The starting design is a helical minibinder of 77 residues that rests its first two helices against a largely helical site on a DUF2281 domain-containing protein from Spirosoma. The target sequence may be just one domain of that protein.

Target sequence: MKAYTEFVDFIVQGLSPQQILAFRPSDETRERVRYLLTAEKTGTISADETTELNEFEQFEHLMRMTKARASQHGARG

Starting design: MSERRERYLEILVDMIEKILEAVEKQVRERRREGDPLPESGKEVLKILADVSEELYAETGEERGERLIRRIEKVLEE

Here is the predicted structure of the unmutated complex.
């Protein structure tokens, strides 16, 4: 499963920027990433799995930038 | 400025394009059913546009301007 797909669904559902600050990947996604990291270390990772891990890292960076901007919109707490 | 930084930026741009493409597809399906993107989702897209602008300002890439225009089109609907 692609982590950005969870974020796209989040956007389409119309959740607020404040709810973006609380957005975290699901437990399933976190377990998947731990699996991928283990597979990478043991040398059992596939090419598709390597792509998936790289995309997760890119998504994490984008999320940090997005949350930083979202916090500016909701800073009047 | 290294090739590493340029590759990293290209990967982030690719991620933003994938997210935007998925959002555009869902917005068009929602519009056909008379259920446009909620205002909260539009706010998130504006944040993504700001992030895109920041990323492209460092590279001077025309891809960034195209993505920003695509986001603005979605917001106008």
């Amino acid at each position: 499963m692609k982590a950005y797909t969870e974020f796209v669904d989040f956007i389409v559902q119309g959740l607020s920027p404040q709810q973006i600050l609380a957005f975290r990947p699901s437990d399933e996604t976190r377990e998947r990433v731990r699996y991928l990291l283990t597979a990478e270390k043991t040398g059992t990772i596939s090419a598709d799995e390597t792509t998936e891990l790289n995309e997760f890292e890119q998504f994490e960076h984008l999320m940090r930038m997005t949350k930083a901007r979202a916090s500016q919109h909701g800073a009047r707490g | 400025m290294s090739e590493r930084r340029e590759r990293y930026l290209e990967i982030l741009v690719d991620m933003i394009e994938k997210i935007l493409e998925a959002v555009e597809k869902q917005v068009r399906e929602r519009r056909r059913e008379g259920d446009p993107l909620p205002e909260s989702g539009k706010e998130v897209l504006k944040i993504l546009a700001d992030v895109s602008e920041e990323l492209y300002a460092e590279t001077g890439e025309e891809r960034g301007e195209r993505l920003i225009r695509r986001i603005e089109k979605v917001l106008e609907e």

Every structure and every statement about binding here comes from computation, not measurement.

On binder helix 1, Leu12, Met15, Ile16 and Ile19 cover a patch that includes target Tyr4, Phe7, Phe59, His61 and Leu62. On helix 2, Val44 meets target Ile11 and Ile20, Ile47 sits among target Pro17, Thr66, Arg69, Ala70 and His73, and Glu54 forms a salt bridge with target Arg69. All replacements below are in the binder, and each design is built on the best design so far.

## Design 1: positions 22, 26 and 48

Leucine in place of both Ala22 and Gln26, with arginine in place of Leu48, is predicted to impair binding. Originally Ala22 touches target Val8, Gln26 touches target Val12, and Leu48 grazes target Phe7, Ile11, Leu62 and Thr66. The variant cannot be placed reliably. A charge beside that mostly nonpolar patch is a plausible cause, though the three replacements are not separated.

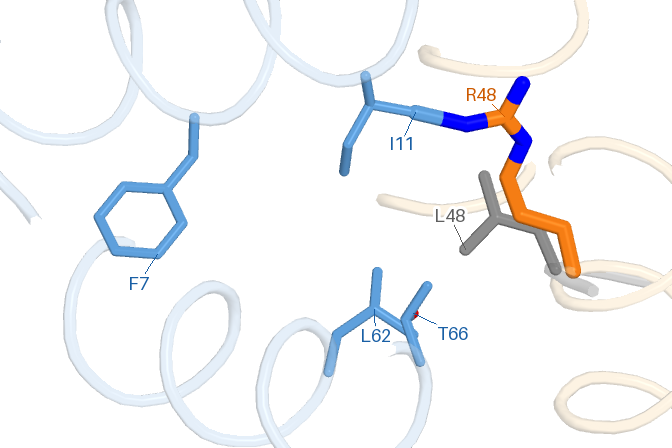
Arginine (orange) in place of Leu48 (gray), with target Phe7, Ile11, Leu62 and Thr66 in blue. Only one of the repeated predictions is pictured each time, with dashes for its possible hydrogen bonds; some don't hold up in repeat predictions, and the text doesn't count them.

## Design 2: positions 43 and 47

With threonine in place of Glu43 and glutamine in place of Ile47, predicted affinity falls. Both original residues lie against target Pro17, and Ile47 also reaches the helix carrying target Arg69. No dependable complex emerges, perhaps because a polar amide suits that sheltered spot poorly.

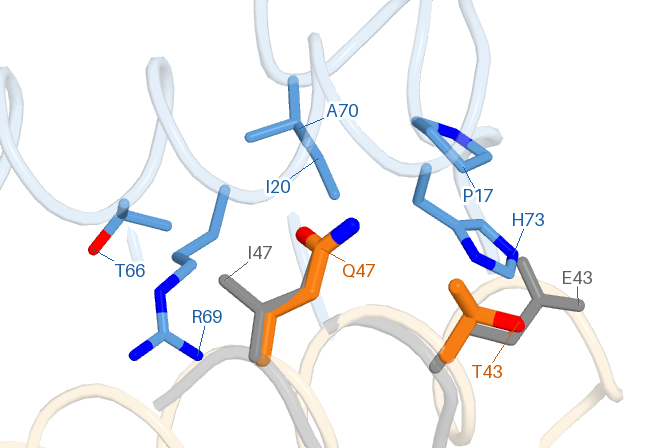
Glutamine in place of Ile47 and threonine in place of Glu43, with target Pro17, Ile20, Thr66, Arg69, Ala70 and His73.

## Design 3: positions 41 and 48

A design with aspartate in place of Gly41 and alanine in place of Leu48 scores below the start, which remains the best design so far. Gly41 lies just within reach of target Ile11, Gly14 and Leu15. The new arrangement is uncertain, but aspartate would bring charge to a nonpolar surface, and alanine would retreat from the patch around target Phe7.

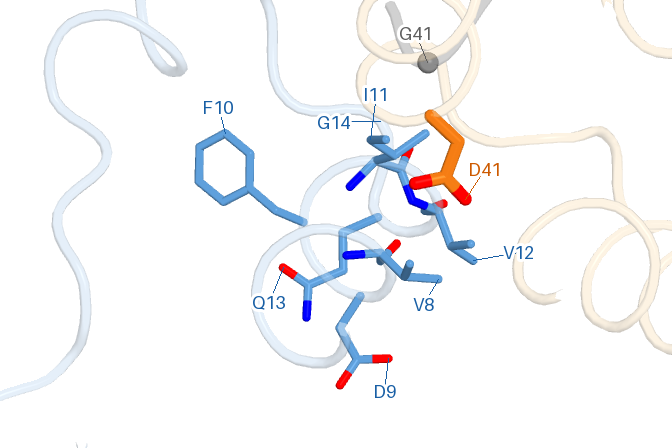
Aspartate in place of Gly41, laid onto the earlier pose beside target Val8 through Gly14.

## Design 4: positions 26 and 48

Tyrosine in place of Gln26 and phenylalanine in place of Leu48 are together predicted to improve binding. Tyr26 keeps the contact with target Val12 and adds target Leu15, while Phe48 presses on target Phe7 and Ile11, which leucine only brushes. Binder Val44 gains target Ser16, and binder Ile47 loses target Thr66. Fuller nonpolar packing probably accounts for the gain, and both replacements are carried forward.

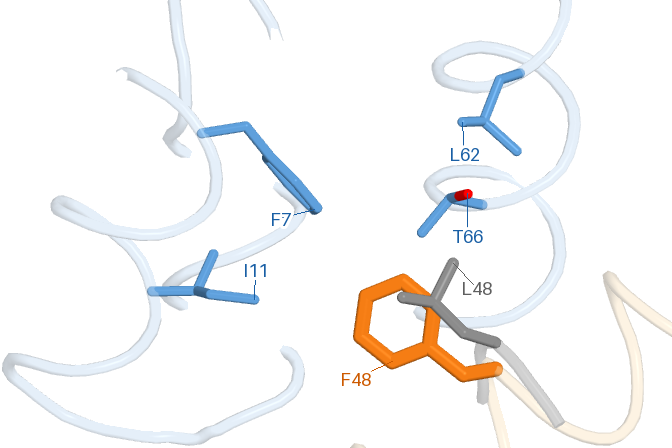
Phenylalanine in place of Leu48, with target Phe7, Ile11, Leu62 and Thr66.

## Design 5: positions 8, 50 and 64

With arginine in place of Tyr8, glutamate in place of Asp50 and alanine in place of Gly64, the modelled interaction gets much stronger. Tyr8 hydrogen-bonds to target Asn54 in design 4, whereas Arg8 lies against target Gln58. Glu50 keeps aspartate's contact with target Arg69 and, being longer, also hydrogen-bonds to target His73. Position 64 makes no lasting target contact, though alanine may steady helix 3. Their individual shares are unknown, and all three are kept.

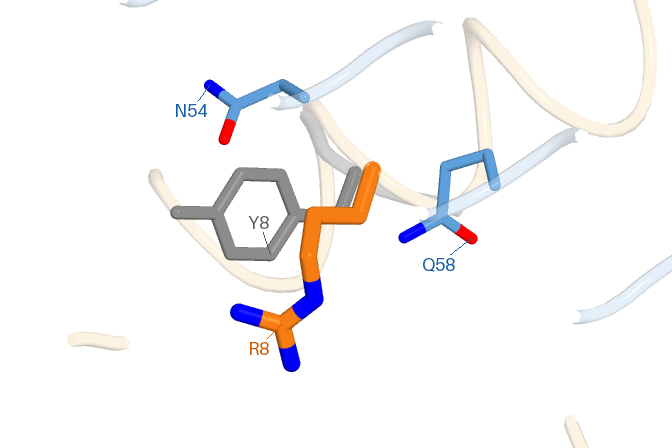
Arginine in place of Tyr8, with target Asn54 and Gln58.

## Design 6: positions 50 and 58

Leucine in place of Glu50 and lysine in place of Glu58 send computed binding sharply down. Leu50 loses the hydrogen bond to target His73 and scarcely reaches target Arg69, while neither residue at position 58 engages the target. The binder shifts, and its Arg8, Ile11 and Ser40 lose contacts as Leu12 and Pro38 gain others. Losing the carboxylate at position 50 is the likelier cause, and design 5 is retained.

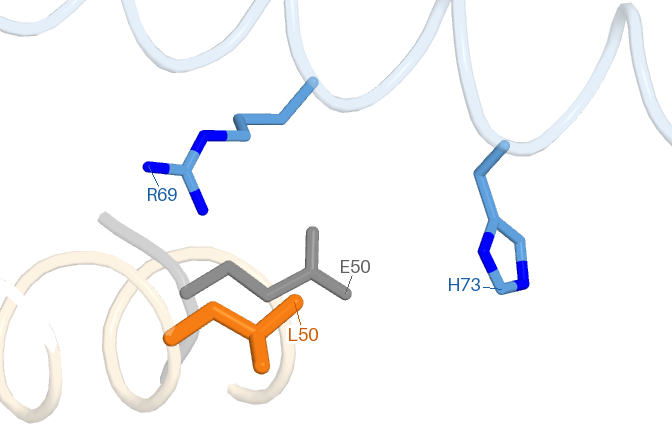
Leucine in place of Glu50, with target Arg69 and His73.

## Design 7: positions 18 and 41

With glycine in place of Lys18 and isoleucine in place of Gly41, predicted affinity rises. Position 41 trades a backbone hydrogen bond with target Leu15 for packing against it, a plausible benefit of pairing two aliphatic side chains. Position 18 nearly leaves target Tyr4, which now hydrogen-bonds to the binder backbone at Met15 and Ile19. Binder Lys46 gains target His73, while binder Ile11 and Ile19 lose target Glu55 and Val8, respectively. This becomes the best design so far.

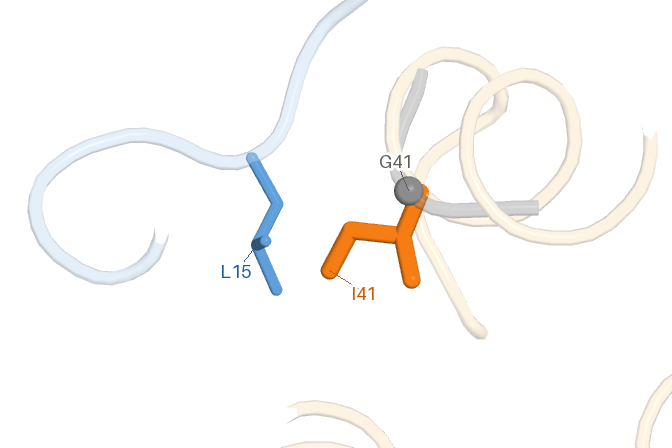
Isoleucine in place of Gly41, with target Leu15.

## Design 8: positions 12, 47 and 50

Glutamine in place of Leu12, phenylalanine in place of Ile47 and alanine in place of Glu50 are predicted to impair binding severely. No credible bound structure results. Glutamine may weaken packing against target Gln58, His61 and Leu62, the ring may crowd the site that Ile47 fills, and alanine's side chain cannot hydrogen-bond to target His73.

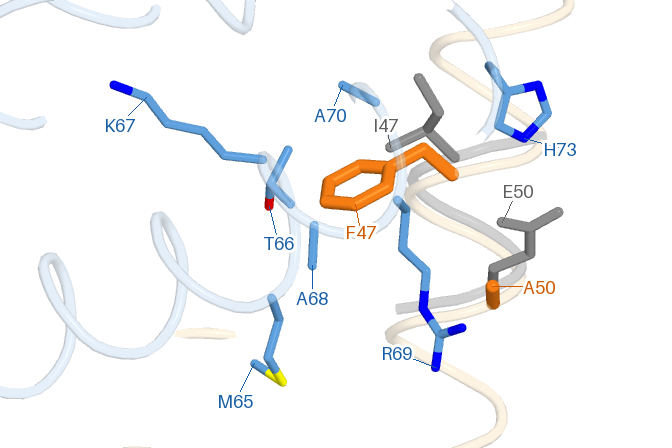
Phenylalanine in place of Ile47 and alanine in place of Glu50, laid onto the earlier pose beside target Met65 through Ala70 and His73.

## Design 9: position 12

With methionine in place of Leu12 alone, the design scores below design 7. Met12 keeps target His61 and Leu62 and exchanges target Gln58 for Met65, while binder Ile11 regains target Glu55. These contacts do not explain the decline.

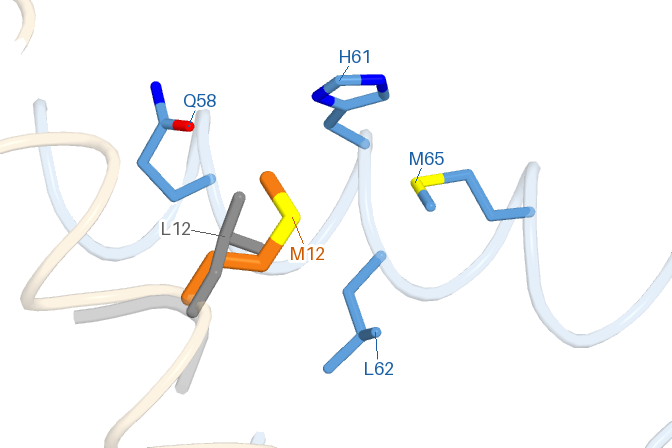
Methionine in place of Leu12, with target Gln58, His61, Leu62 and Met65.

## Design 10: positions 14, 26 and 47

With tyrosine in place of Asp14, valine in place of Tyr26 and aspartate in place of Ile47, the modelled interaction gets much weaker. Beforehand, Asp14 skims target Tyr4 and Tyr26 touches target Leu15; afterwards, the binder's position is unresolved. Position 47 has the most packing to lose, and partly burying a carboxylate between target Pro17 and Ala70 is probably costly.

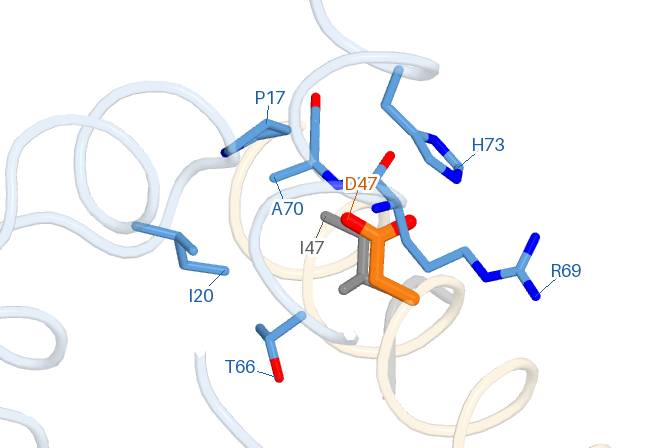
Aspartate in place of Ile47, laid onto the earlier pose with target Pro17, Ile20, Thr66, Arg69, Ala70 and His73.

## Design 11: position 44

Alanine in place of Val44 makes predicted affinity fall steeply. Valine contacts target Leu15, Ser16 and Ile20, but alanine reaches only the first, and binder Tyr26 also loses target Leu15. Removing just two methyl groups appears to leave an important space underfilled.

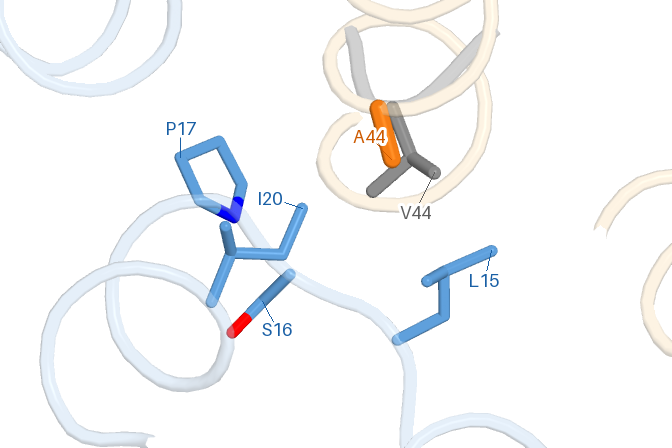
Alanine in place of Val44, with target Leu15, Ser16, Pro17 and Ile20.

## Design 12: positions 30, 44 and 54

The combination of tyrosine in place of Arg30, alanine in place of Val44 and glutamine in place of Glu54 scores far below design 7. It has no well-defined placement. Arg30 has no persistent contact to lose, whereas neutral glutamine cannot preserve the salt bridge from Glu54 to target Arg69. Design 11 suggests that Ala44 alone could account for the drop.

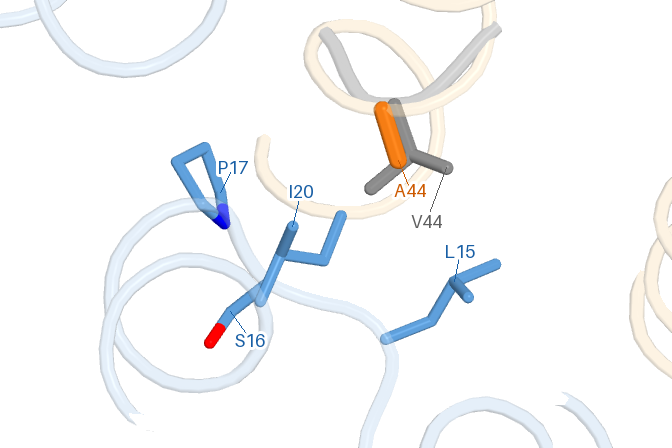
Target Leu15, Ser16, Pro17 and Ile20, shown with alanine in place of binder Val44.

## Design 13: position 50

With arginine in place of Glu50, computed binding goes down markedly. Glutamate lies against target Arg69 and hydrogen-bonds to target His73, while the variant yields no trustworthy complex. Repulsion between the two arginines, along with loss of that bond, is a reasonable inference. Design 7 remains the best design so far.

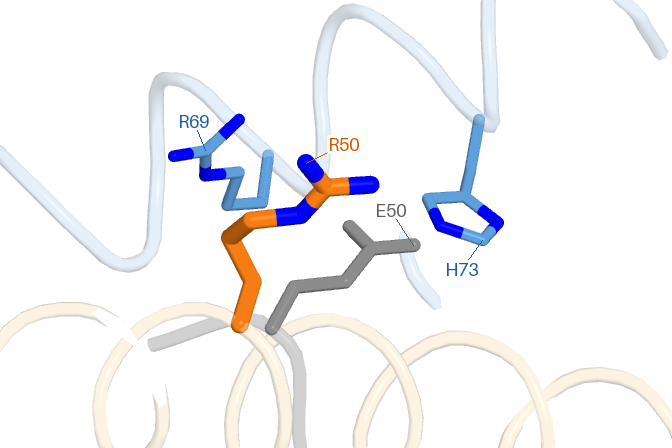
Arginine in place of Glu50, laid onto the earlier pose with target Arg69 and His73.

## Design 14: position 26

Valine in place of Tyr26, on its own, is predicted to improve binding. In design 7 the tyrosine touches only target Leu15, whereas valine meets both target Val12 and Leu15. Binder Leu12 also moves from target Gln58 to Met65. The compact side chain seems to fit this nonpolar edge better, which points to the other replacements as the cause of design 10's decline. Val26 is kept.

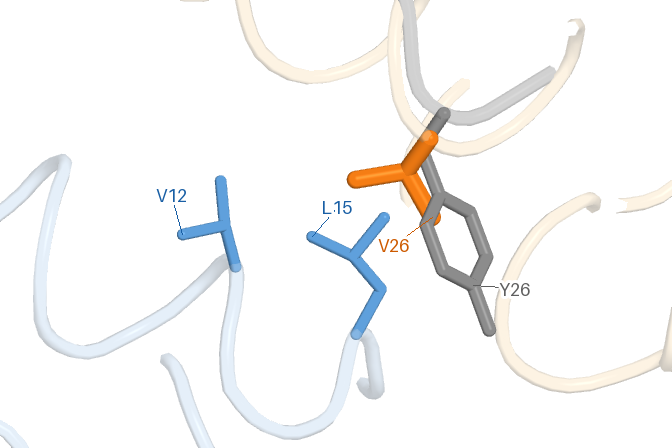
Valine in place of Tyr26, with target Val12 and Leu15.

## Design 15: positions 19 and 22

Valine in place of Ile19 and methionine in place of Ala22 leave the modelled interaction far weaker than in design 14. Ile19 sits against target Tyr4 and Phe7, and Ala22 lightly contacts target Val8 and Val12. The variant's geometry is unreliable, so lost packing from valine and crowding from methionine both remain possible.

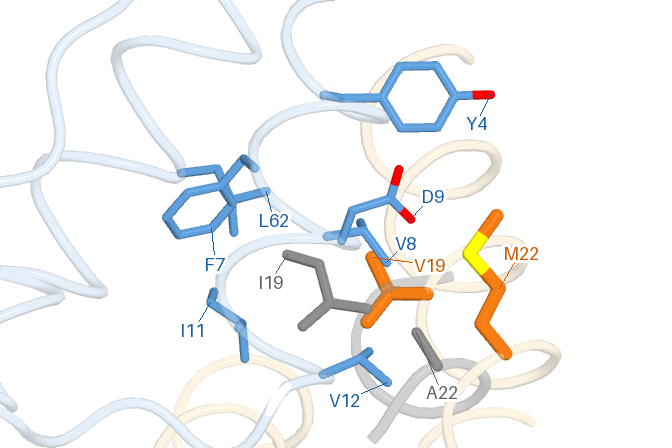
Valine in place of Ile19 and methionine in place of Ala22, with target residues including Tyr4, Phe7, Val8 and Val12.

## Design 16: positions 47 and 54

With glutamine in place of Ile47 and aspartate in place of Glu54, predicted affinity falls a long way. No convincing complex forms in the model. Glutamine again brings polarity to the site beside target Pro17, and the shorter aspartate may fall short of target Met65 and Arg69, both of which Glu54 reaches.

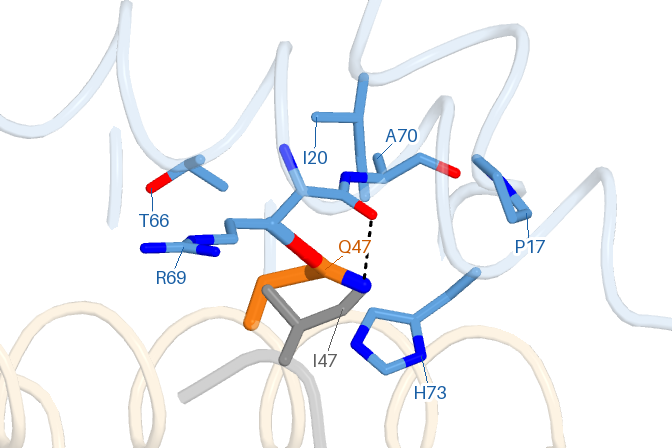
Glutamine in place of Ile47, with target Pro17, Ile20, Thr66, Arg69, Ala70 and His73.

## The final design and the target's preferences

Design 14 is the best overall, with predicted binding far above the start. It carries Arg8, Gly18, Val26, Ile41, Phe48, Glu50 and Ala64.

Final sequence: MSERRERRLEILVDMIEGILEAVEKVVRERRREGDPLPESIKEVLKIFAEVSEELYAETGEERAERLIRRIEKVLEE

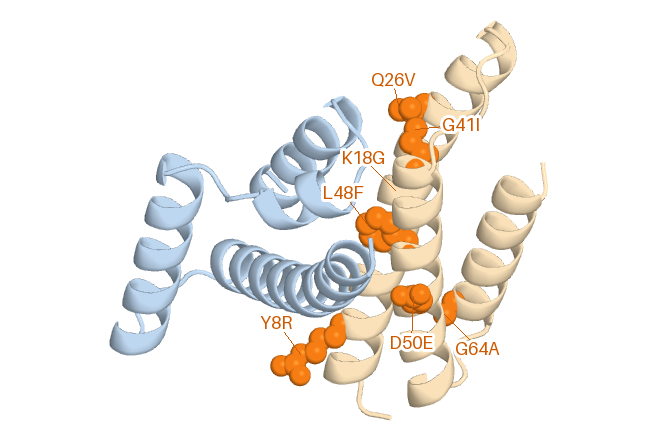
The final complex, with the target pale blue, the binder pale orange and side chains that differ from the start as orange spheres.

The predictions favor a closely fitted nonpolar face across two binder helices. Leu12, Met15, Ile16, Ile19 and Phe48 cover the region around target Tyr4, Phe7 and Leu62, while binder Val23, Val26, Ile41 and Val44 surround target Leu15. Single replacements support leucine over methionine at position 12, valine over tyrosine at 26 and, strongly, valine over alanine at 44. Arg8, Gly18, Ile41, Phe48 and Ala64 are supported only in combinations.

Around target Arg69 and His73, the predictions favor isoleucine at binder position 47 with glutamates at 50 and 54. The evidence is most direct for Glu50, since every design that alters Ile47 or Glu54 scores lower but also contains other replacements. The modelled results argue against removing or reversing these negative charges, shrinking Val44, putting a polar or bulky residue at position 47, or introducing charge at positions 41 and 48.